# Designing a minibinder against a MarR family regulator

The target is a MarR family EPS-associated transcriptional regulator, or one domain of it: MKNLKDNIDHLNVLRKIQNNPDASQREMAKDLGFSLGKLNYCLSALKAKGLVKVNNFRQNKNKINYIYILTPKGILQKTNLTIKFMQLKMNEYDELNRELLEEKNKLIDKKKDQK

The starting design is a 94-residue minibinder: MDKLIKLLKELLKKINKDSREGIMISKKVEAAIDVLKLMKEVKKAGKDVDEDEAEIKKDMKYLKKRMKKVFKEFRDVFGDEYEELEKEMDKAFD

Predicted structure:
């Protein structure tokens, strides 16, 4: 349960980095619905695993921005996590089918009882 | 892939959501759209991942097979509009 939620959070951060590499950390956190602290925790974990790296991003002014980039290992892990997430979505589809069948069976049983 | 996802989103809007059955069917279609978007992301990443990654290739083949089965179930949901959906699915999964 914890590992599933952490994997989903990590996947979503990796997807955000890949799709919007120029996004600031504050912008990434807002887009993902994370606190800035939660995002930084995820980024630190991904960095420690070698899945992302930080590039210094020069600005014309006095500030240095940091941009996150997926490593080759990060791209591979993102792909594997994406496949796992697709499998979870297919399980969700199967569960919805079971729930729909159960509702139909309950309606059939109610009609039998009314006769 | 983009045409398939767009078509499914348009068809999703036409499902009657006033009943419990319609709401659950809509959730099934939404899950399928989510899987297609994720498949698109994996295909995009294929440039940066060795295509000979046997485990990824095996898993994607299995997921495509599962999605084709899901789409056949949509025949009863979408009726006459299913022919265009099937055509786009064949393009996207071949």
């Amino acid at each position: 349960m914890k590992n599933l939620k952490d994997n989903i959070d990590h996947l979503n951060v990796l997807r955000k980095i890949q799709n919007n590499p120029d996004a600031s950390q504050r912008e990434m956190a807002k887009d993902l619905g994370f606190s800035l602290g939660k995002l930084n925790y995820c980024l630190s974990a991904l960095k420690a695993k070698g899945l992302v790296k930080v590039n210094n991003f020069r600005q014309n002014k006095n500030k240095i921005n940091y941009i996150y980039i997926l490593t080759p290992k990060g791209i591979l892990q993102k792909t594997n996590l994406t496949i796992k997430f697709m499998q979870l979505k297919m399980n969700e589809y199967d569960e919805l089918n079971r729930e729909l069948l159960e509702e139909k069976n309950k309606l059939i049983d109610k009609k039998k009882d009314q006769k | 892939m983009d045409k398939l996802i767009k078509l499914l989103k348009e068809l999703l809007k036409k499902i009657n959501k006033d009943s419990r059955e319609g709401i659950m069917i809509s959730k099934k279609v939404e899950a399928a759209i989510d899987v297609l978007k994720l498949m698109k992301e994996v295909k995009k990443a294929g440039k940066d991942v060795d295509e000979d990654e046997a485990e990824i290739k095996k898993d994607m083949k299995y997921l495509k097979k599962r999605m084709k089965k899901v789409f056949k179930e949509f025949r009863d949901v979408f009726g006459d509009e299913y022919e265009e959906l099937e055509k786009e699915m064949d393009k996207a999964f071949d």

The site is a helical surface of the target, with a largely nonpolar strip running from Ile75 through Met86 and Tyr93 to Leu100. Charged target residues, including Arg15, Lys78, Lys89, Asp94 and Glu103, border it. The binder lies against this surface with its second and third helices.

Every structure and binding outcome here is computed rather than measured. Each round makes one or more replacements in the parent sequence, meaning the best design so far.

## Round 1: G46L

Is the G46L variant expected to hold onto the target as well as before?

Prediction: Yes, and even better. Neither glycine nor leucine at this helix 2 position touches the target steadily, and binder Val49 loses its contact with target Ile75, so the contacts do not explain the gain. Leucine favors helices more than glycine does and may steady the binder itself. G46L joins the parent sequence.

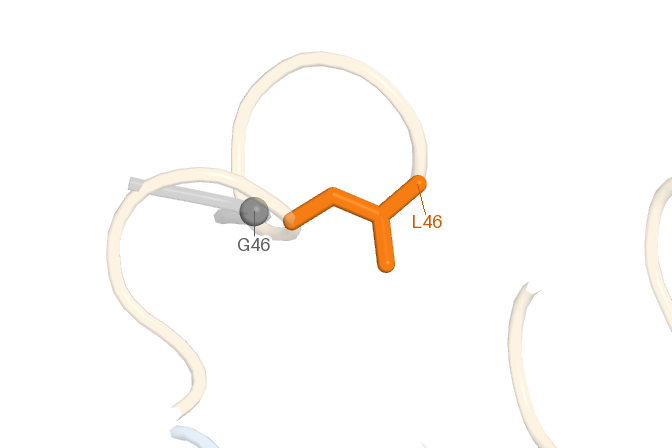
G46L has no target residue near enough to draw; close-ups show the old side chain in gray, the new in orange and target residues in blue. In every panel, a dashed line is a polar contact in that particular model; the text goes by what most predictions agree on, which may be fewer bonds.

## Round 2: E41A

Does E41A improve or worsen modelled binding?

Prediction: It worsens it greatly. Binder Glu41, on helix 2, forms salt bridges with target Arg15 and Lys78. With alanine there, the binder cannot be placed reliably, probably because a methyl group offers this positive patch no countercharge.

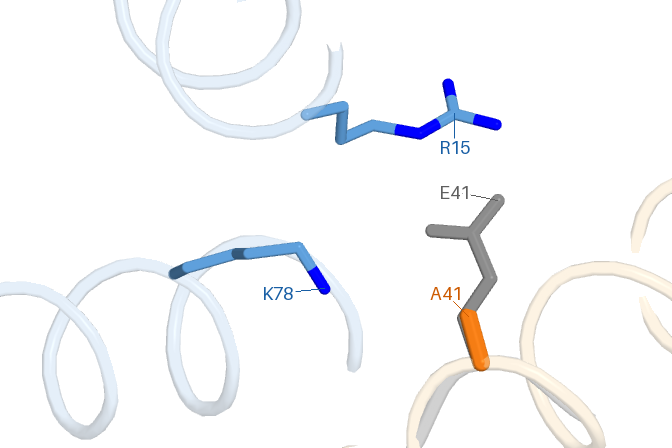
E41A, laid onto the parent's pose, with target Arg15 and Lys78.

## Round 3: M24H, I25E, I56N and E73S

In which direction do M24H, I25E, I56N and E73S together push predicted binding?

Prediction: Steeply downward. In the parent, Met24 on helix 2 lies against target Glu99 and Leu100, and binder Ile25 also meets Leu100. On helix 3, Ile56 covers target Thr79 and Ile83, while binder Glu73 hydrogen-bonds to target Tyr93. The variant has no dependable placement. Making nonpolar contacts polar may be costly, as may shortening residue 73, but the effects cannot be separated.

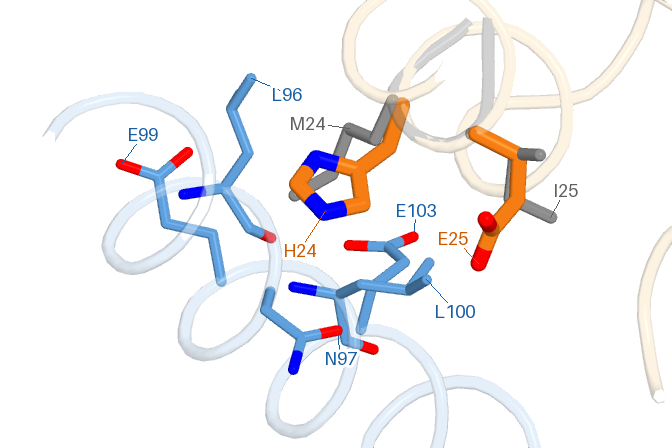
M24H and I25E, laid onto the parent's pose, near target Leu96, Glu99 and Leu100.

## Round 4: E73L

Would the E73L variant be a stronger or a weaker candidate?

Prediction: Much weaker, it seems. Leucine's side chain cannot accept the hydrogen bond that binder Glu73 receives from target Tyr93, and no convincing complex emerges. This suggests that the polar link helps position helix 3.

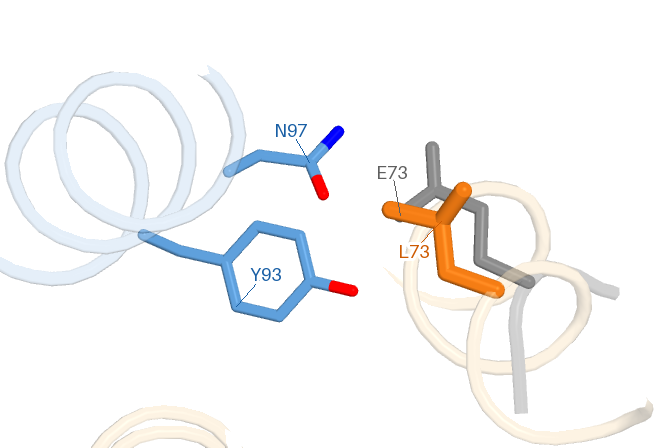
E73L, laid onto the parent's pose, with target Tyr93 and Asn97.

## Round 5: A31E

Would A31E help or hurt the modelled interaction?

Prediction: Neither, really. Ala31 on helix 2 only grazes target Lys89, whereas glutamate forms a salt bridge with it. Binder Glu53 also gains contact with target Leu76. However, the new glutamate presses against target Glu92, so repulsion may cancel the attraction. The parent sequence keeps alanine.

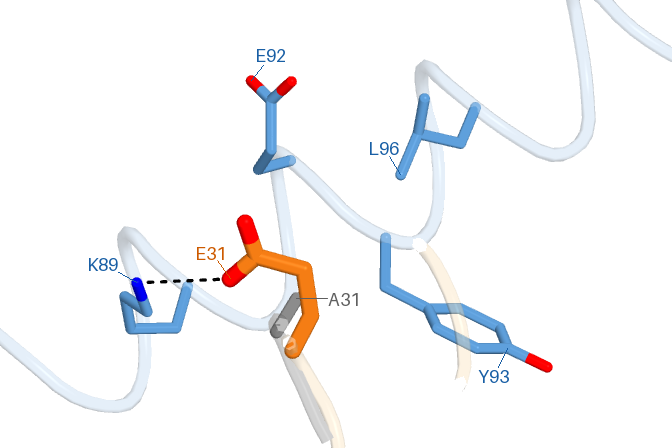
A31E among target Lys89, Glu92, Tyr93 and Leu96.

## Round 6: E73M

Is E73M harmful or helpful to the computed complex?

Prediction: Very harmful. Methionine rests against target Tyr93 but gives up the hydrogen bond, and a new one from binder Arg66 to target Asn91 does not make up the loss. Merely touching the tyrosine appears insufficient at position 73.

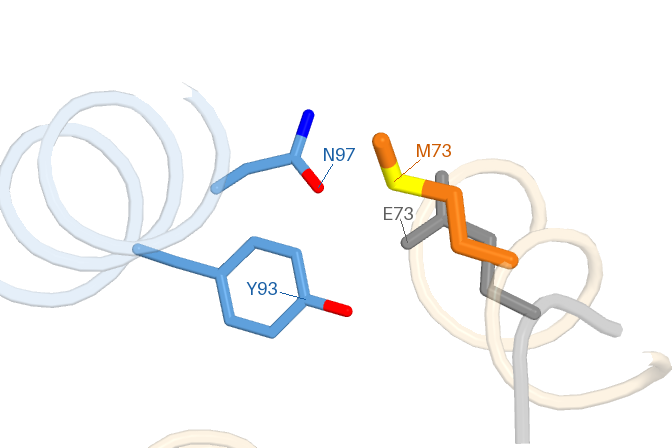
E73M beside target Tyr93 and Asn97.

## Round 7: D48K, R66Q, E73A and F74Y

With D48K, R66Q, E73A and F74Y, is the binder expected to hold on as well as before?

Prediction: No, far less well. In the parent, Asp48 at the end of helix 2 touches target Ile75. On helix 3, Arg66 meets target Met90 and pairs with target Asp94, while binder Glu73 and Phe74 engage target Tyr93. The variant's position is uncertain. Losing Glu73 could be enough, given rounds 4 and 6, though the other replacements may contribute.

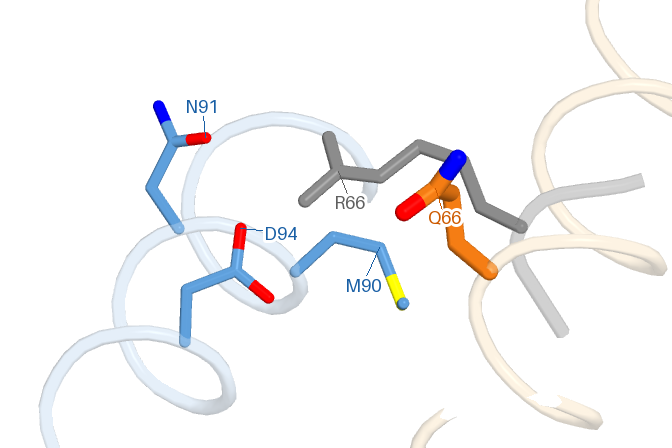
R66Q, laid onto the parent's pose, with target Met90, Asn91 and Asp94.

## Round 8: I25L, K28W, D48E and E73S

Do I25L, K28W, D48E and E73S improve or worsen predicted binding?

Prediction: They worsen it severely. The parent's Lys28, on helix 2, lies among target Tyr93, Leu96, Asn97 and Leu100, hydrogen-bonding to Asn97. Binder Ile25 and Asp48 touch target Leu100 and Ile75, respectively. No trustworthy arrangement results for the variant. Tryptophan may be too bulky, but the link from Glu73 to target Tyr93 is also removed, so the cause stays open.

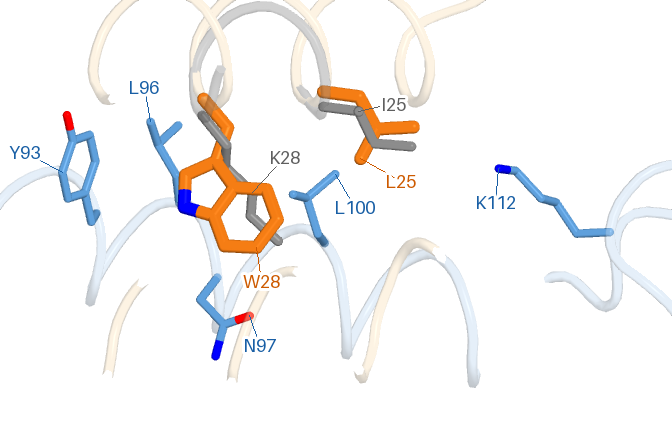
K28W and I25L near target Tyr93, Leu96, Asn97 and Leu100.

## Round 9: K28Q

In which direction does K28Q push computed binding?

Prediction: Nowhere much; it stays about level. Glutamine trades the hydrogen bond to target Asn97 for one to the backbone of Tyr93, and still lies against Tyr93 and Leu96. Elsewhere, packing is both gained and lost. Position 28 apparently does not need a positive charge, though the parent sequence retains lysine.

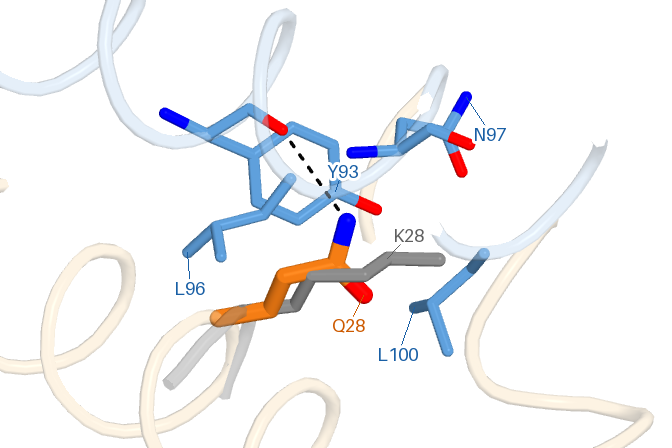
K28Q with target Tyr93, Leu96, Asn97 and Leu100.

## Round 10: V70F

Would V70F make a stronger or a weaker candidate?

Prediction: A far weaker one. Val70 on helix 3 sits against target Tyr93, and with phenylalanine the binder finds no clear seat. A space that suits a compact valine may be too tight for an aromatic ring.

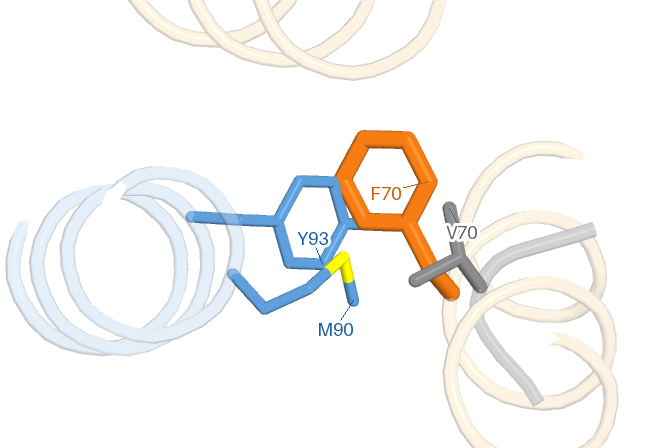
V70F, laid onto the parent's pose, with target Met90 and Tyr93.

## Round 11: E41N

Would E41N help or hurt the predicted interaction?

Prediction: Hurt, and badly. Asparagine loses the salt bridges to target Arg15 and Lys78 and makes no lasting contact in their place. Polarity alone seems a poor substitute for glutamate's charge and reach.

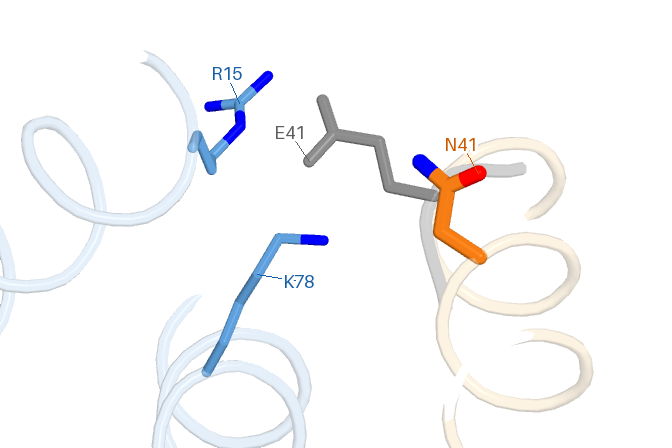
E41N with target Arg15 and Lys78.

## Round 12: E21I, L38M, R66G and F74K

Are E21I, L38M, R66G and F74K harmful or helpful to the modelled complex?

Prediction: Very harmful. On the parent's helix 2, Glu21 touches target Leu100, and binder Leu38 nestles against target Thr82, Phe85 and Met86. On helix 3, glycine removes the side chain that pairs with target Asp94, while lysine puts a charge where Phe74 meets target Tyr93. Any of the replacements could contribute to the variant's unreliable placement.

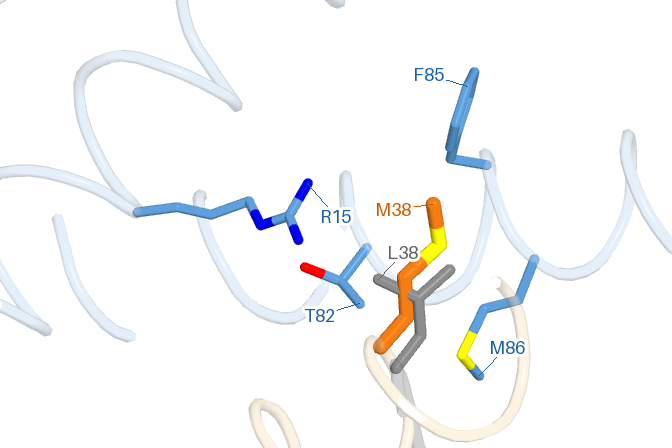
L38M with target Arg15, Thr82, Phe85 and Met86.

## Round 13: E51Y

Is the E51Y variant expected to hold onto the target as well as its parent?

Prediction: Yes, about as well. Glutamate and tyrosine both touch target Leu76 from the loop between helices 2 and 3, which suggests a tolerant position. Binder Met60 gains contact with target Ile83, while binder Leu63 loses target Gln87. The replacement is not kept.

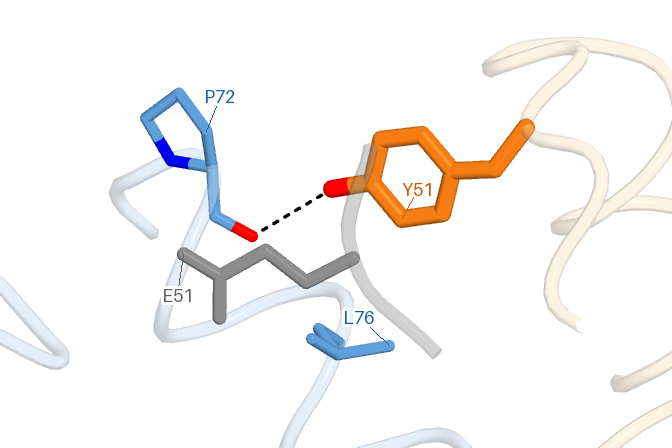
E51Y, with the parent laid onto the new pose, beside target Pro72 and Leu76.

## Round 14: M24Y

Does M24Y improve or worsen computed binding?

Prediction: It worsens it. Tyrosine keeps methionine's contacts with target Glu99 and Leu100 and adds Leu96, but binder Phe74 loses touch with target Tyr93. The larger ring may shift the binder, gaining a local contact at the expense of a distant one.

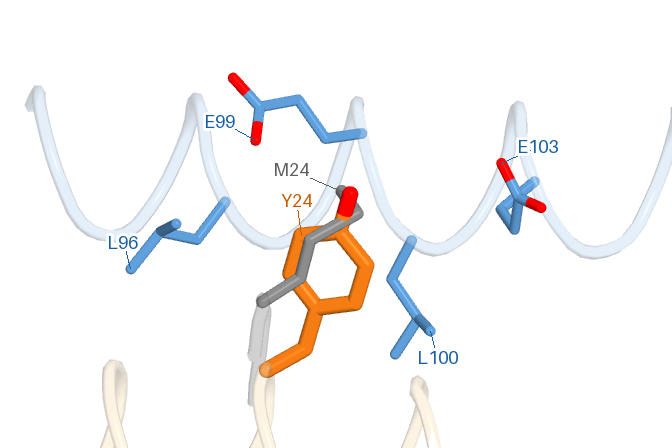
M24Y among target Leu96, Glu99, Leu100 and Glu103.

## Round 15: L38E

In which direction does L38E push modelled binding?

Prediction: Sharply downward. Binder Leu38 fits a largely nonpolar patch formed by target Thr82, Phe85 and Met86, and the glutamate variant has no well-defined placement. Burying a charge here probably strips it of water without supplying a partner.

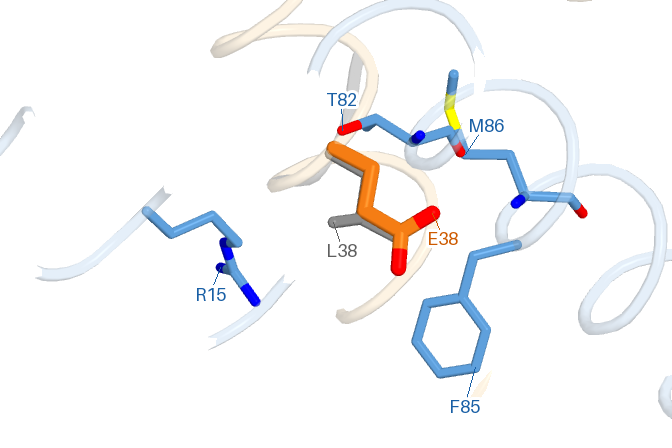
L38E, laid onto the parent's pose, with target Arg15, Thr82, Phe85 and Met86.

## Round 16: A45D

Would the A45D variant be a stronger or a weaker candidate?

Prediction: Stronger, it seems. Ala45 on helix 2 only brushes target Ile75 and Thr79. Aspartate hydrogen-bonds to target Gln18 and forms a salt bridge with target Lys78, probably reinforcing binder Glu41, one helical turn away. Binder Val49 and Met60 also gain contact with target Ile75 and Ile83, respectively. A45D joins G46L in the parent sequence.

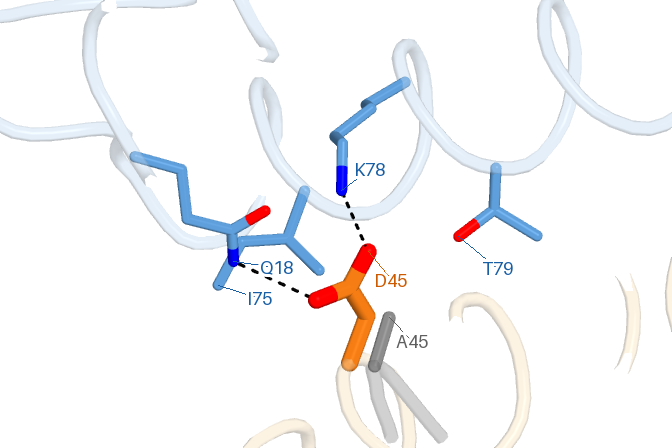
A45D with target Gln18, Ile75, Lys78 and Thr79.

## Round 17: E41A

With Asp45 now in the binder, is E41A harmful or helpful to the predicted complex?

Prediction: Harmful. Alanine forfeits the salt bridges to target Arg15 and Lys78 and has no steady contact of its own. The drop is smaller than in round 2, perhaps because Asp45 supplies some of the missing negative charge. Glu41 stays.

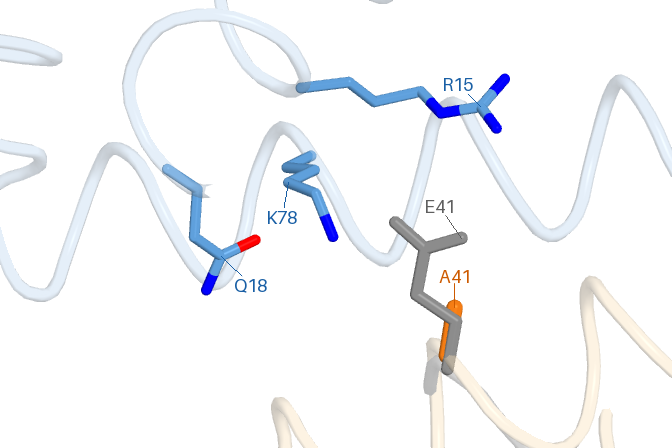
E41A with target Arg15, Gln18 and Lys78.

## Round 18: M24L, K28L, A31I and D48K

Would M24L, K28L, A31I and D48K help or hurt the computed interaction?

Prediction: They help. All lie on helix 2, where Leu24 preserves the contacts with target Glu99 and Leu100. Binder Leu28 gives up lysine's hydrogen bond and its contact with Leu100, but stays against target Tyr93, Leu96 and Asn97. Binder Ile31 reaches target Lys89, Glu92 and Tyr93, where alanine only skims Lys89. Binder Lys48 meets target Ile75, whereas Asp48 has no steady partner in this parent.

Elsewhere, binder Arg20 gains a salt bridge to target Glu99, binder Glu21 reaches target Lys104, and binder Val35 loses target Met90. Fuller nonpolar packing is a plausible reason for the gain, but no single replacement can be credited. All four enter the parent sequence.

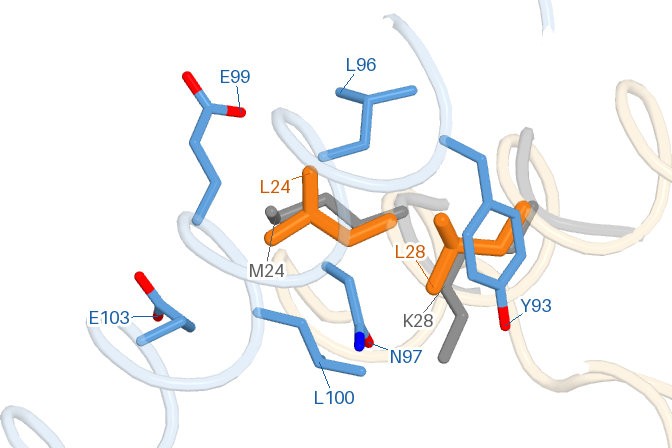
K28L and M24L near target Tyr93, Leu96, Asn97, Glu99 and Leu100.

## Round 19: K27R

Is the K27R variant expected to hold on as well as before?

Prediction: Yes, about as well. Lysine and arginine both lean on target Leu96 from helix 2, probably through their similar hydrocarbon stems. The parent sequence keeps Lys27.

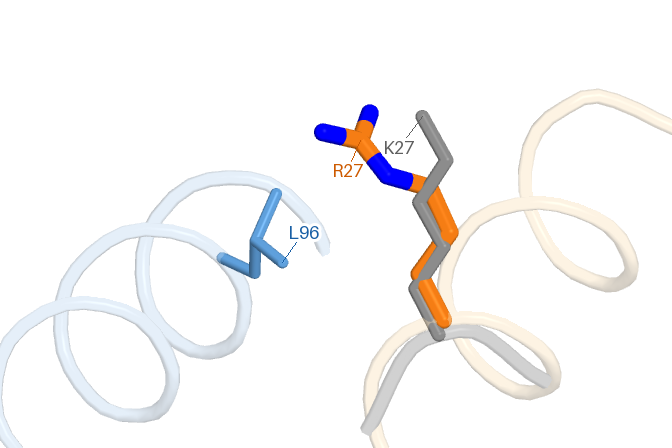
K27R beside target Leu96.

## The resulting design

The best design overall comes from round 18 and carries M24L, K28L, A31I, A45D, G46L and D48K. It is predicted to be a far better candidate than the starting design, and its interface is modelled with confidence.

Its sequence is: MDKLIKLLKELLKKINKDSREGILISKLVEIAIDVLKLMKEVKKDLKKVDEDEAEIKKDMKYLKKRMKKVFKEFRDVFGDEYEELEKEMDKAFD

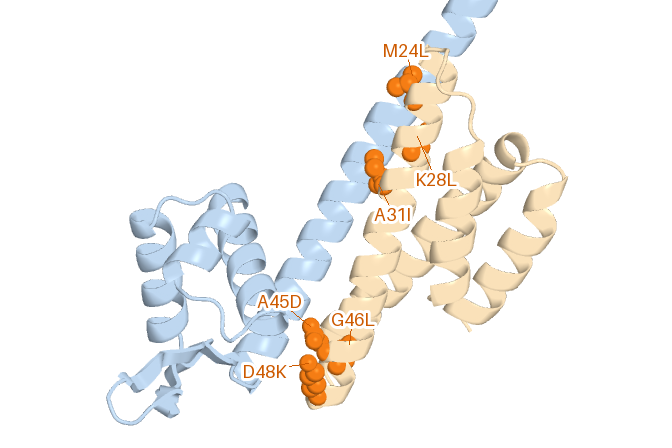
The final complex, with the target in pale blue, the binder in pale orange and side chains that differ from the start as orange spheres.

## What this target wants from a binder

The predictions favor a nonpolar binder face with carefully placed acidic side chains. The clearest polar anchors are Glu41, facing target Arg15 and Lys78, and binder Glu73, hydrogen-bonded to target Tyr93. Aspartate at binder position 45 adds a further partner for Lys78.

Along the nonpolar strip, they favor leucine at binder position 38, against target Thr82, Phe85 and Met86, and a compact valine at 70, against target Tyr93. Binder Leu24, Leu28, Ile31 and Lys48 are supported as a group. Leucine is preferred to glycine at 46 despite making no steady contact, while positions 27 and 51 tolerate the replacements tried.

The predictions argue against neutralizing the binder's Glu41 or Glu73, putting an acid at 38, or introducing an aromatic ring at 24 or 70. They also caution against judging a replacement by its new contacts alone, since a salt bridge formed beside a like charge, as with glutamate at 31, may bring no net gain.